Nanobody substitutions at the surface of Hamadaea IscA

The target was IscA from Hamadaea, an iron-binding protein involved in Fe-S cluster assembly.

Target sequence: MLAVTERAADAIRALTDAPQIPDGSGLRISSGEGAGTLQLSLVAAPADGDQILSSGDALLFLDSDATLLLDEKMIDATMTDGGEIQFVLADQELDR

Starting nanobody: EVQLVESGGGLVQAGGSLRLSCVASGIYLEDHTMAWYRQPPGNERDWVATIQEKIALFADSVKGRFTVSRDNAKNTLYLQMNSLEPEDTATYYCWDDDYGIWGQGTLVTVSS

Backbone model:
């Protein structure tokens, strides 16, 4: 199961707290087009069959492909001075 | 005509840093979904990062050592690579998902 750091949860909250964004919105990770790309989107609700993850009131939705790829991973985030949010994936395990 | 041109590749020592550029012509990148991929010698092309608007997602293989930025005035996407390792040796490609086009690639070689 994908683990969500406090920084990633805060970043998701910042994205979903904007004035035009409906309550219940979350960050969705899904399979993309071309060469196995993962995509990001901000959505008002999960799609049918999505795995729903919550960390506090931050919501993250994974389609079935992302659920498999991100198993035993963690997602963290950083924010640049320009307000850009950069999510990074890492392994959860301490041992190889 | 629509083109993506990567540049900034070269030879760098392990532990070093390098910044790649992807310059677009014929289109504006501002709101496009973009990605970086890399192809190590003799291997398949691997996903590195996806960039949509002000959000990026990086693959676990880069271990948080890479960041992206975008300069819309120059119509350019950047990949900042830090703490480079020999395993990062690859040809790096920019991809515009909205148009379905690849750049030509720029070679990065990381020596020990």
């Amino acid at each position: 199961m994908l683990a969500v750091t406090e920084r990633a949860a805060d970043a998701i909250r910042a994205l979903t707290d904007a004035p035009q964004i409906p309550d219940g919105s979350g960050l969705r990770i899904s399979s993309g087009e071309g060469a196995g790309t993962l995509q990001l989107s901000l959505v008002a609700a999960p799609a049918d069959g999505d795995q729903i993850l919550s960390s506090g009131d931050a919501l993250l939705f994974l389609d079935s492909d992302a659920t498999l790829l991100l198993d035993e991973k963690m997602i963290d985030a950083t924010m640049t001075d320009g307000g850009e949010i950069q999510f990074v994936l890492a392994d959860q395990e301490l041992d190889r | 005509e629509v083109q993506l041109v990567e540049s900034g590749g070269g030879l760098v020592q392990a532990g070093g840093s390098l910044r790649l550029s992807c310059v677009a012509s014929g289109i504006y990148l501002e709101d496009h979904t973009m990605a970086w991929y890399r192809q190590p010698p003799g291997n398949e092309r691997d996903w590195v990062a996806t960039i949509q608007e002000k959000i990026a997602l990086f693959a676990d293989s880069v271990k948080g050592r890479f960041t992206v930025s975008r300069d819309n005035a120059k119509n350019t996407l950047y990949l900042q690579m830090n703490s480079l390792e020999p395993e990062d040796t690859a040809t790096y490609y920019c991809w515009d998902d909205d148009y379905g086009i690849w750049g030509q690639g720029t070679l990065v070689t990381v020596s020990s």

The site centred on two target strands, Leu38 to Ser41 and Gly83 to Ala90, flanked by a helix carrying Leu15 and a loop carrying Glu33. The nanobody's CDR2 began by pairing its backbone with target Ile85, Phe87 and Leu89. Numbering is sequential along each chain, without an antibody scheme. Every structure and effect on binding described here came from computation, not experiment.

Step 1. Binding was examined for T50N with A59L, and the prediction was a loss relative to the starting sequence. Binder Thr50 had hydrogen-bonded to the backbone of target Leu38, while binder Ala59 grazed target Leu89. The variant could not be placed reliably, leaving the cause open.

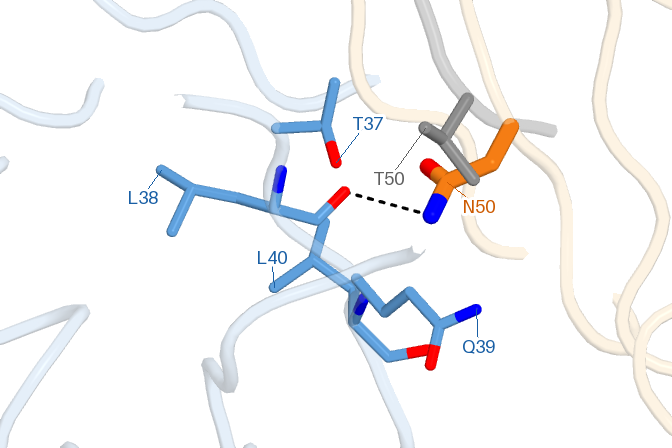
T50N beside target Thr37 to Leu40, with the old side chain gray, the new one orange and target residues blue. Dashes in these pictures mark polar contacts in a single prediction; the discussion ignores those that don't recur across predictions.

Step 2. The Q52G, A56R variant was predicted to bind worse. Binder Gln52 had only brushed target Leu40, whereas binder Ala56 paired with the backbone of target Ile85 and Phe87. No dependable model emerged to separate their effects.

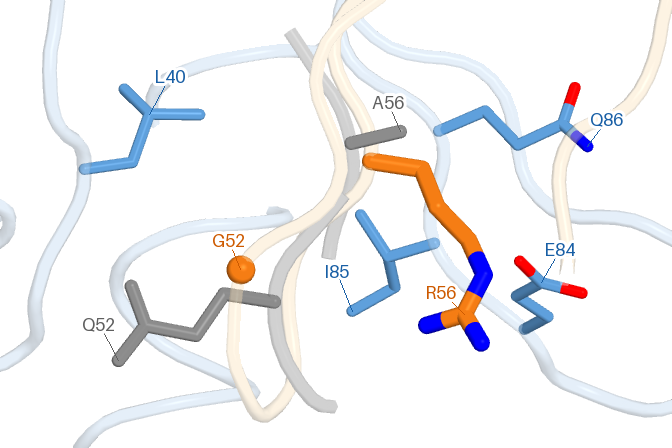
A56R and Q52G with target Leu40, Glu84 and Gln86.

Step 3. Combining Q52G, A56L, A59L and D97N was expected to lower affinity. Besides altering CDR2, this removed the charge of binder Asp97 near target Glu33, but the complex was too uncertain to interpret. The starting sequence remained the parent.

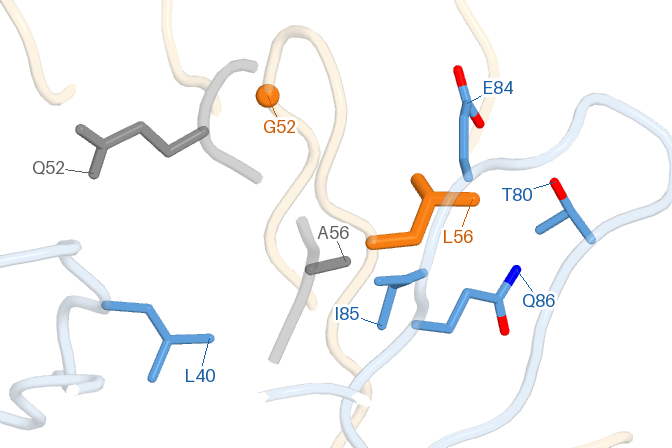
A56L and Q52G with target Leu40, Glu84 and Gln86.

Step 4. The computed effect of T33E, T50I, K54R and A56R was strongly favorable, and the variant became the parent sequence. Binder Glu33 reached target Gln39 and hydrogen-bonded to the Leu40 backbone, where threonine had made no lasting contact. Binder Ile50 traded a hydrogen bond for nonpolar packing on target Leu38 and Leu40. Binder Arg54 kept its backbone pairing but left target Glu84, which formed a salt bridge with binder Arg56. No substitution could be credited alone, although arginine at 56 was evidently compatible with the site.

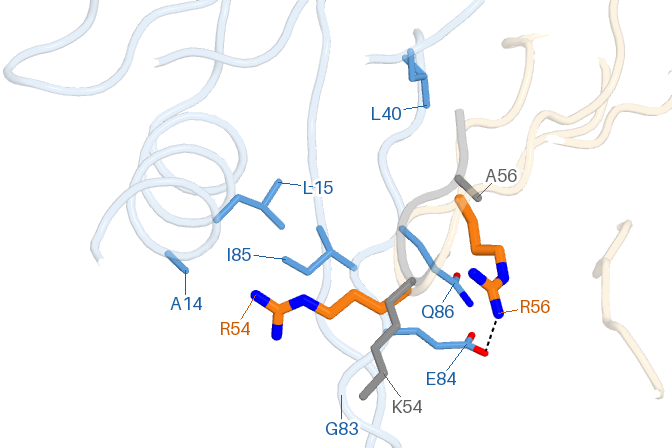
A56R and K54R near target Leu15, Glu84, Ile85 and Gln86.

Step 5. R54M was tested alone, and predicted binding fell below that of the parent sequence. Methionine kept the backbone bond to target Ile85 and added packing on target Leu15, so the contacts did not explain the loss.

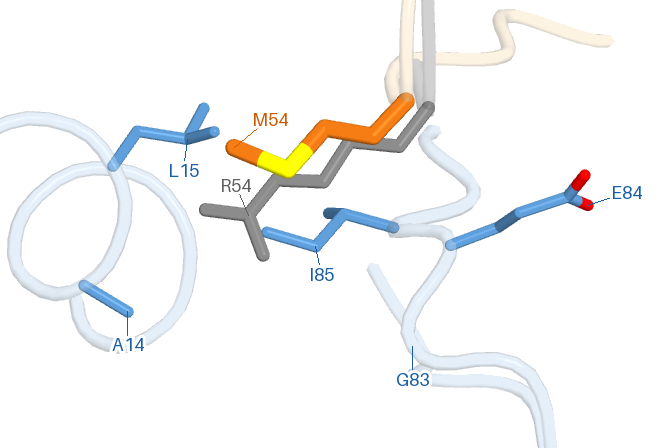
R54M near target Ala14, Leu15 and Ile85.

Step 6. The I55R, L57I variant was predicted to bind far worse and had no reliable placement. Binder Ile55 and Leu57 had covered target Leu15, Leu40 and Phe87. A charge on that hydrophobic patch was plausibly costly, though branching at 57 may also have mattered.

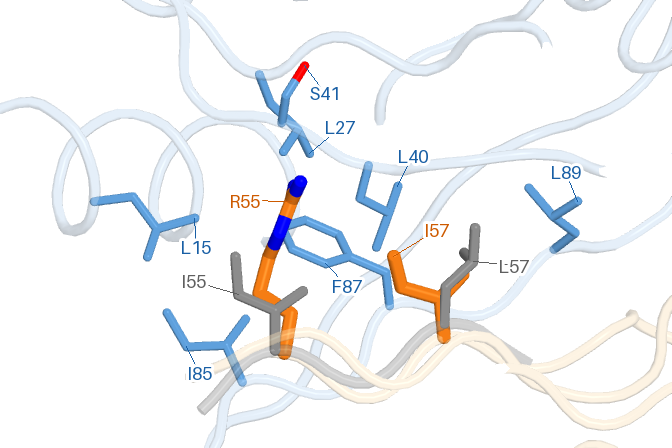
I55R and L57I laid onto the earlier design's pose, near target Leu15, Leu40 and Phe87.

Step 7. Together, E33Y, L57M, F58G and G100Y were expected to reduce affinity sharply. They disturbed the binder's contacts with both target strands, and glycine may have loosened the CDR2 strand where it paired with target Phe87 and Leu89. Without a trustworthy complex, this stayed conjecture.

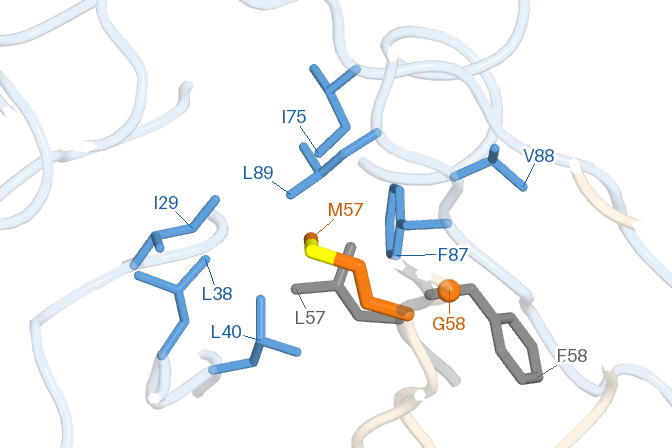
L57M and F58G near target Leu40, Phe87 and Leu89.

Step 8. A59P had a favorable computed effect and entered the parent sequence. Proline only skimmed target Val88 and Leu89, but neighbouring binder Asp60 gained a backbone bond to target Leu89 and moved away from target Asp91, a like charge. Binder Arg54 also settled against target Leu15. Proline probably helped by restraining the backbone at the end of the paired strand.

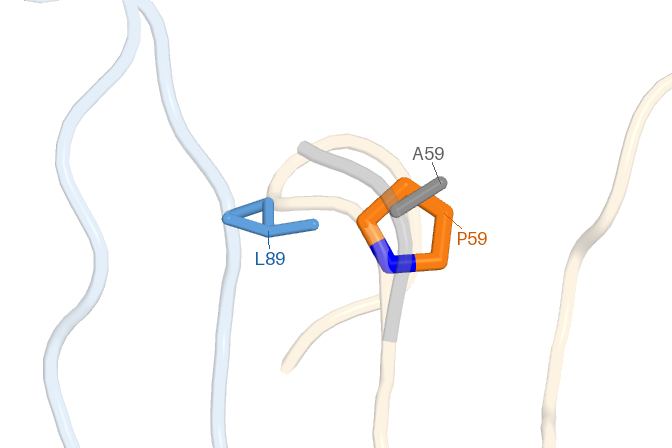
A59P beside target Leu89.

Step 9. For Q52L with D97N, the predicted result was a gain, and both were carried forward. Binder Leu52 packed on target Leu40, which glutamine had merely brushed. Binder Asn97 kept the hydrogen bonds to target Gln39 and the Glu33 backbone while shedding a negative charge beside that glutamate. Either change could have supplied the benefit.

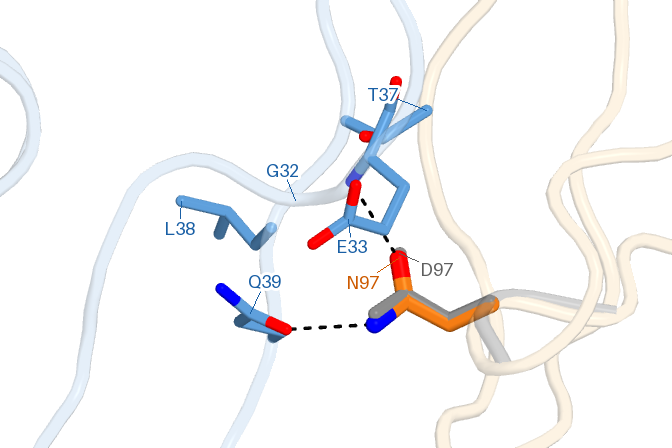
D97N near target Gly32, Glu33 and Gln39.

Step 10. The R56Y, L57I, P59T, W95Y variant was modelled as binding far worse. Binder Tyr56 replaced the salt bridge to target Glu84 with a hydrogen bond, and binder Ile57 fell short of target Leu89. Binder Tyr95 bonded to the backbone of target Gly34 but covered less of that loop than tryptophan. With proline gone, binder Asp60 again approached target Asp91. The damage may well have been shared.

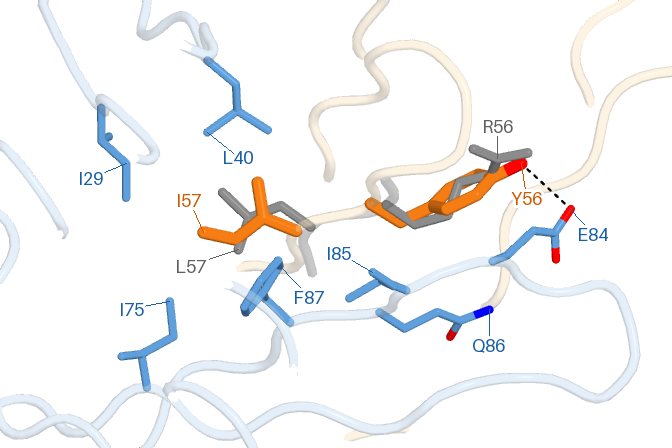
R56Y and L57I near target Leu40, Glu84, Gln86 and Phe87.

Step 11. L52Y, R54F, R56Y and N97S were expected to cost much affinity. The aromatic rings at 52 and 54 touched more of the target, but polar contacts disappeared: the parent's Arg54 had bonded to the backbone of target Ala14, Arg56 had formed the salt bridge, and Asn97 had bonded to target Glu33 and Gln39. Extra packing apparently could not compensate.

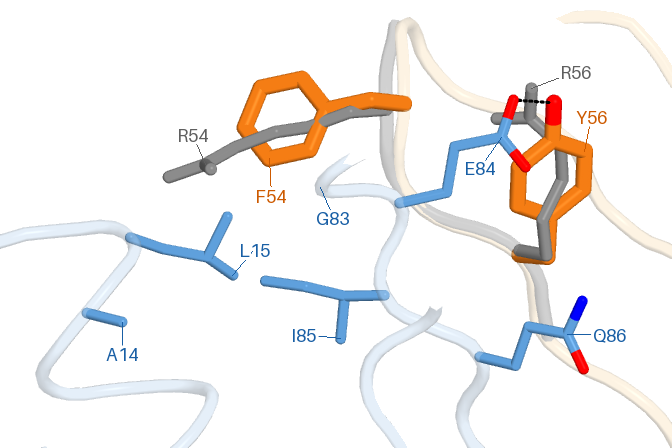
R56Y and R54F near target Ala14, Leu15 and Glu84.

Step 12. The computed effect of L52I, E53G, F58Y and P59A was unfavorable. Binder Ile52 lay only loosely against target Leu40, and position 53 made no persistent contact as either residue. Binder Tyr58 kept the strand pairing and added packing on target Gln86. Weaker cover of Leu40 and removal of the proline were plausible causes.

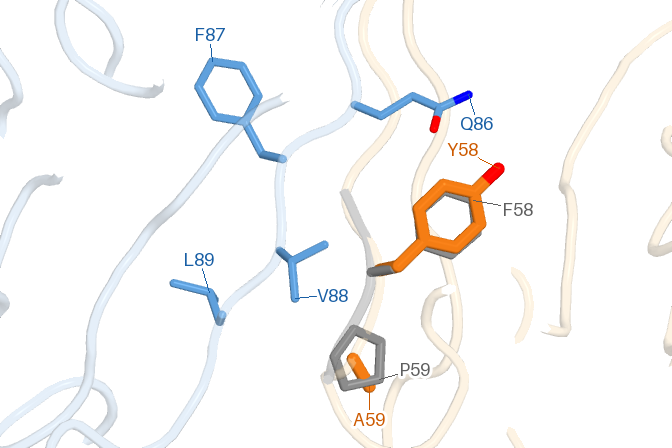
F58Y and P59A along target Gln86 to Leu89.

Step 13. With I55V and G100Y, predicted binding dropped relative to the parent sequence. The smaller valine still met target Leu15 and Phe87. Binder Tyr100 newly packed on target Glu33 while binder Asn97 lost its hold there, suggesting competition for the loop.

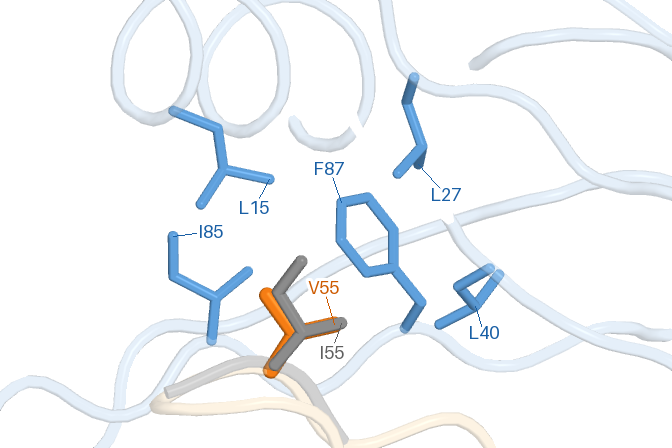
I55V near target Leu15 and Phe87.

Step 14. The L57G variant was predicted to bind worse. Leucine had packed on target Leu40, Phe87 and Leu89, whereas glycine just grazed Phe87. Binder Trp47 and Ile50 also lost target Leu38, so the leucine seemed to support the surrounding hydrophobic cluster as well.

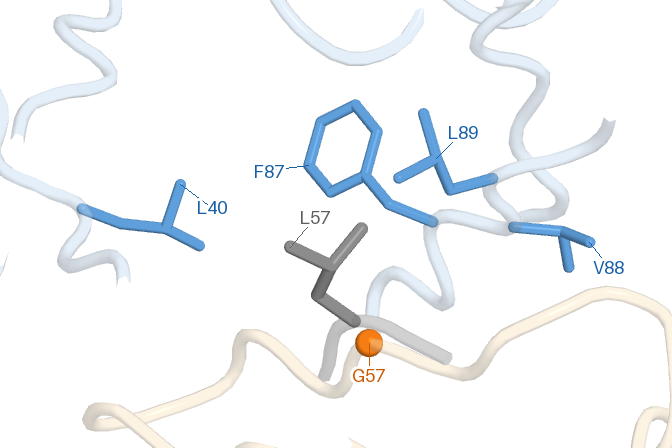
L57G near target Leu40, Phe87 and Leu89.

Step 15. R54F with P59A was expected to weaken affinity greatly. Binder Phe54 packed on target Leu15 and Ile85 but could not hydrogen-bond to the Ala14 backbone. P59A had accompanied a milder loss in step 12, hinting that replacing the arginine contributed here.

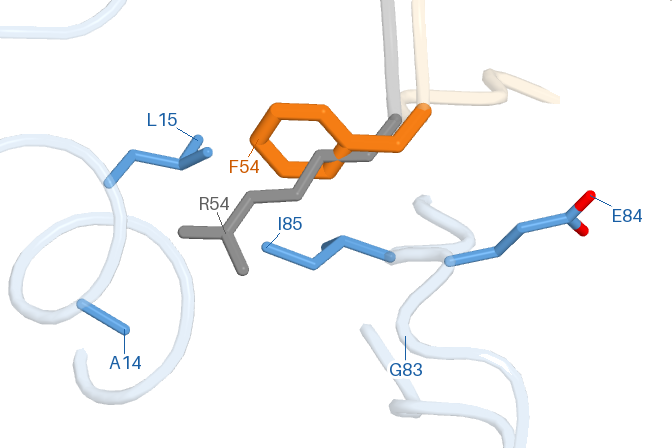
R54F near target Ala14, Leu15 and Ile85.

Step 16. E33D alone had a strongly unfavorable computed effect. The binder's aspartate kept the charge but lost the hydrogen bond to the backbone of target Leu40 and scarcely reached Gln39. Being one methylene shorter was the likely problem.

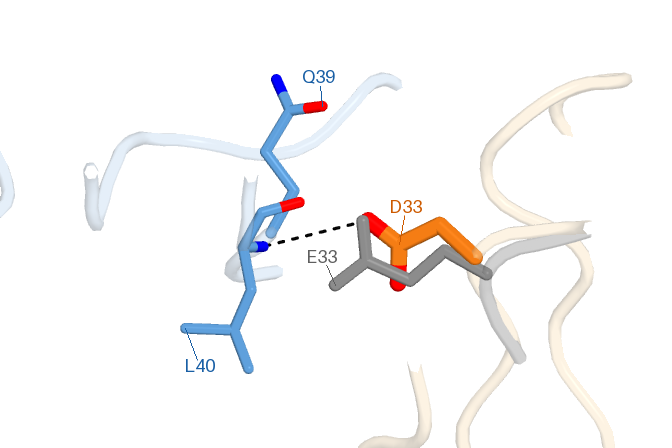
Binder substitution E33D beside target Gln39 and Leu40.

Step 17. For E33Q, L52T, R54K and N97D, the prediction was a large loss. Binder Gln33 still bonded to the target backbone, at Leu38 and Leu40. However, binder Thr52 made little contact with target Leu40, and binder Lys54 lost the bonds to target Ala14 and Ile85. Binder Asp97 gave up target Gln39 and restored a negative charge by the acidic loop. Glutamine's own effect therefore stayed unresolved.

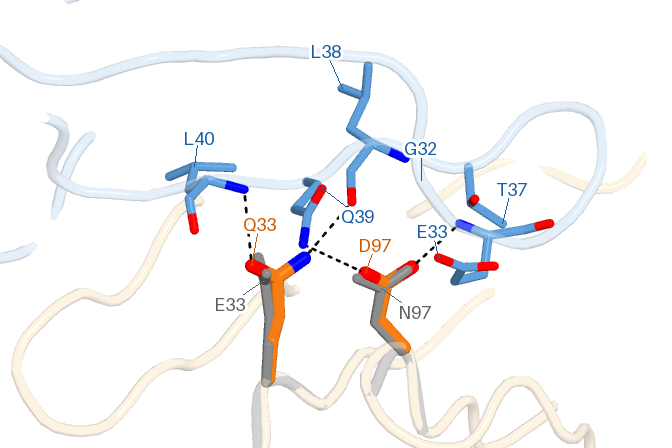
N97D and E33Q near target Glu33, Leu38, Gln39 and Leu40.

Step 18. The W95E, N97T variant was modelled as a weaker binder. Tryptophan had lain across target Glu33, Gly34 and Thr37, whereas glutamate made no stable contact. Binder Thr97 rested on target Gln39 without asparagine's hydrogen bonds. CDR3 had largely released the loop, which probably explained the decline.

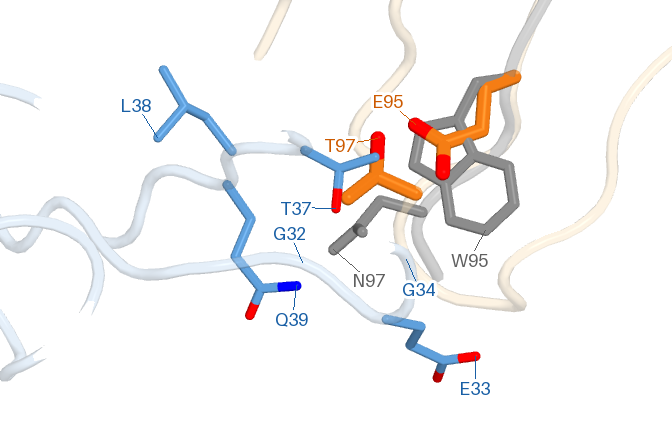
N97T and W95E near target Glu33, Gly34, Thr37 and Gln39.

Step 19. R54T, F58Y, P59Y and G100D were expected to lower affinity substantially. Binder Thr54 no longer reached target Ala14 or Leu15, and binder Tyr59 made only glancing contacts in place of proline. Binder Tyr58 added packing on target Gln86. Binder Asp100 bonded to the backbone of target Gly34 but brought a like charge against target Glu33. The new contacts evidently did not offset the other changes.

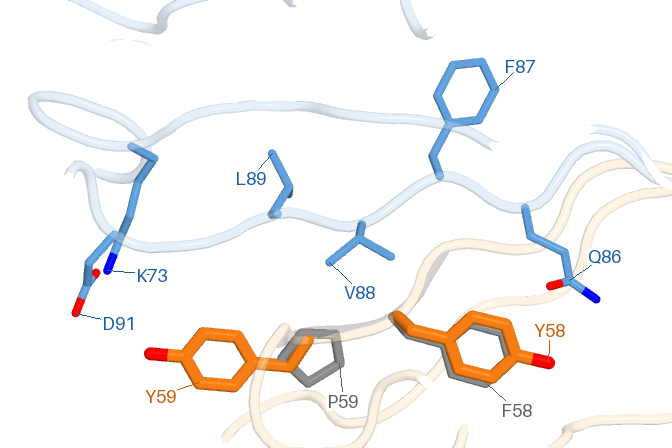
F58Y and P59Y near target Gln86, Val88, Leu89 and Asp91.

The best design was that of step 9, carrying T33E, T50I, Q52L, K54R, A56R, A59P and D97N. Its interface was modelled with confidence, and it was predicted to bind far better than the starting nanobody.

Final sequence: EVQLVESGGGLVQAGGSLRLSCVASGIYLEDHEMAWYRQPPGNERDWVAIILERIRLFPDSVKGRFTVSRDNAKNTLYLQMNSLEPEDTATYYCWDNDYGIWGQGTLVTVSS

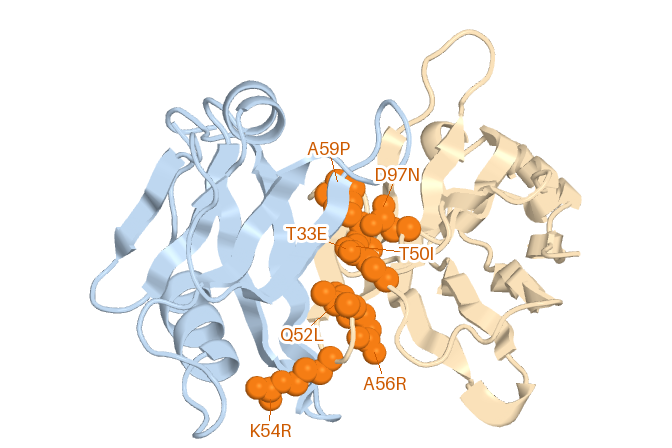
The final complex, with the target pale blue, the binder pale orange and side chains differing from the start as orange spheres.

The predictions favored a CDR2 strand paired through binder positions 54, 56 and 58 with target Ile85, Phe87 and Leu89, ending in proline at 59. Beside it, they favored binder Ile50, Leu52, Ile55 and Leu57 over the hydrophobic patch of target Leu15, Leu38, Leu40 and Phe87. Around the rim, they favored polar side chains with enough reach: binder Glu33 to the target Leu40 backbone, Arg54 to the Ala14 backbone, and Arg56 to Glu84. At the target's Glu33 loop, the preferred arrangement was binder Trp95 for packing and neutral Asn97 for hydrogen bonds.

Single substitutions supported only Glu33, Arg54, Leu57 and Pro59 in the binder; the other preferences were inferred from combinations. The predictions argued against shortening the side chain at 33, replacing the arginine at 54 or emptying position 57. More tentatively, they disfavored charge on the hydrophobic patch, acidic residues beside target Glu33, and aromatic bulk gained at the expense of hydrogen bonds or the salt bridge.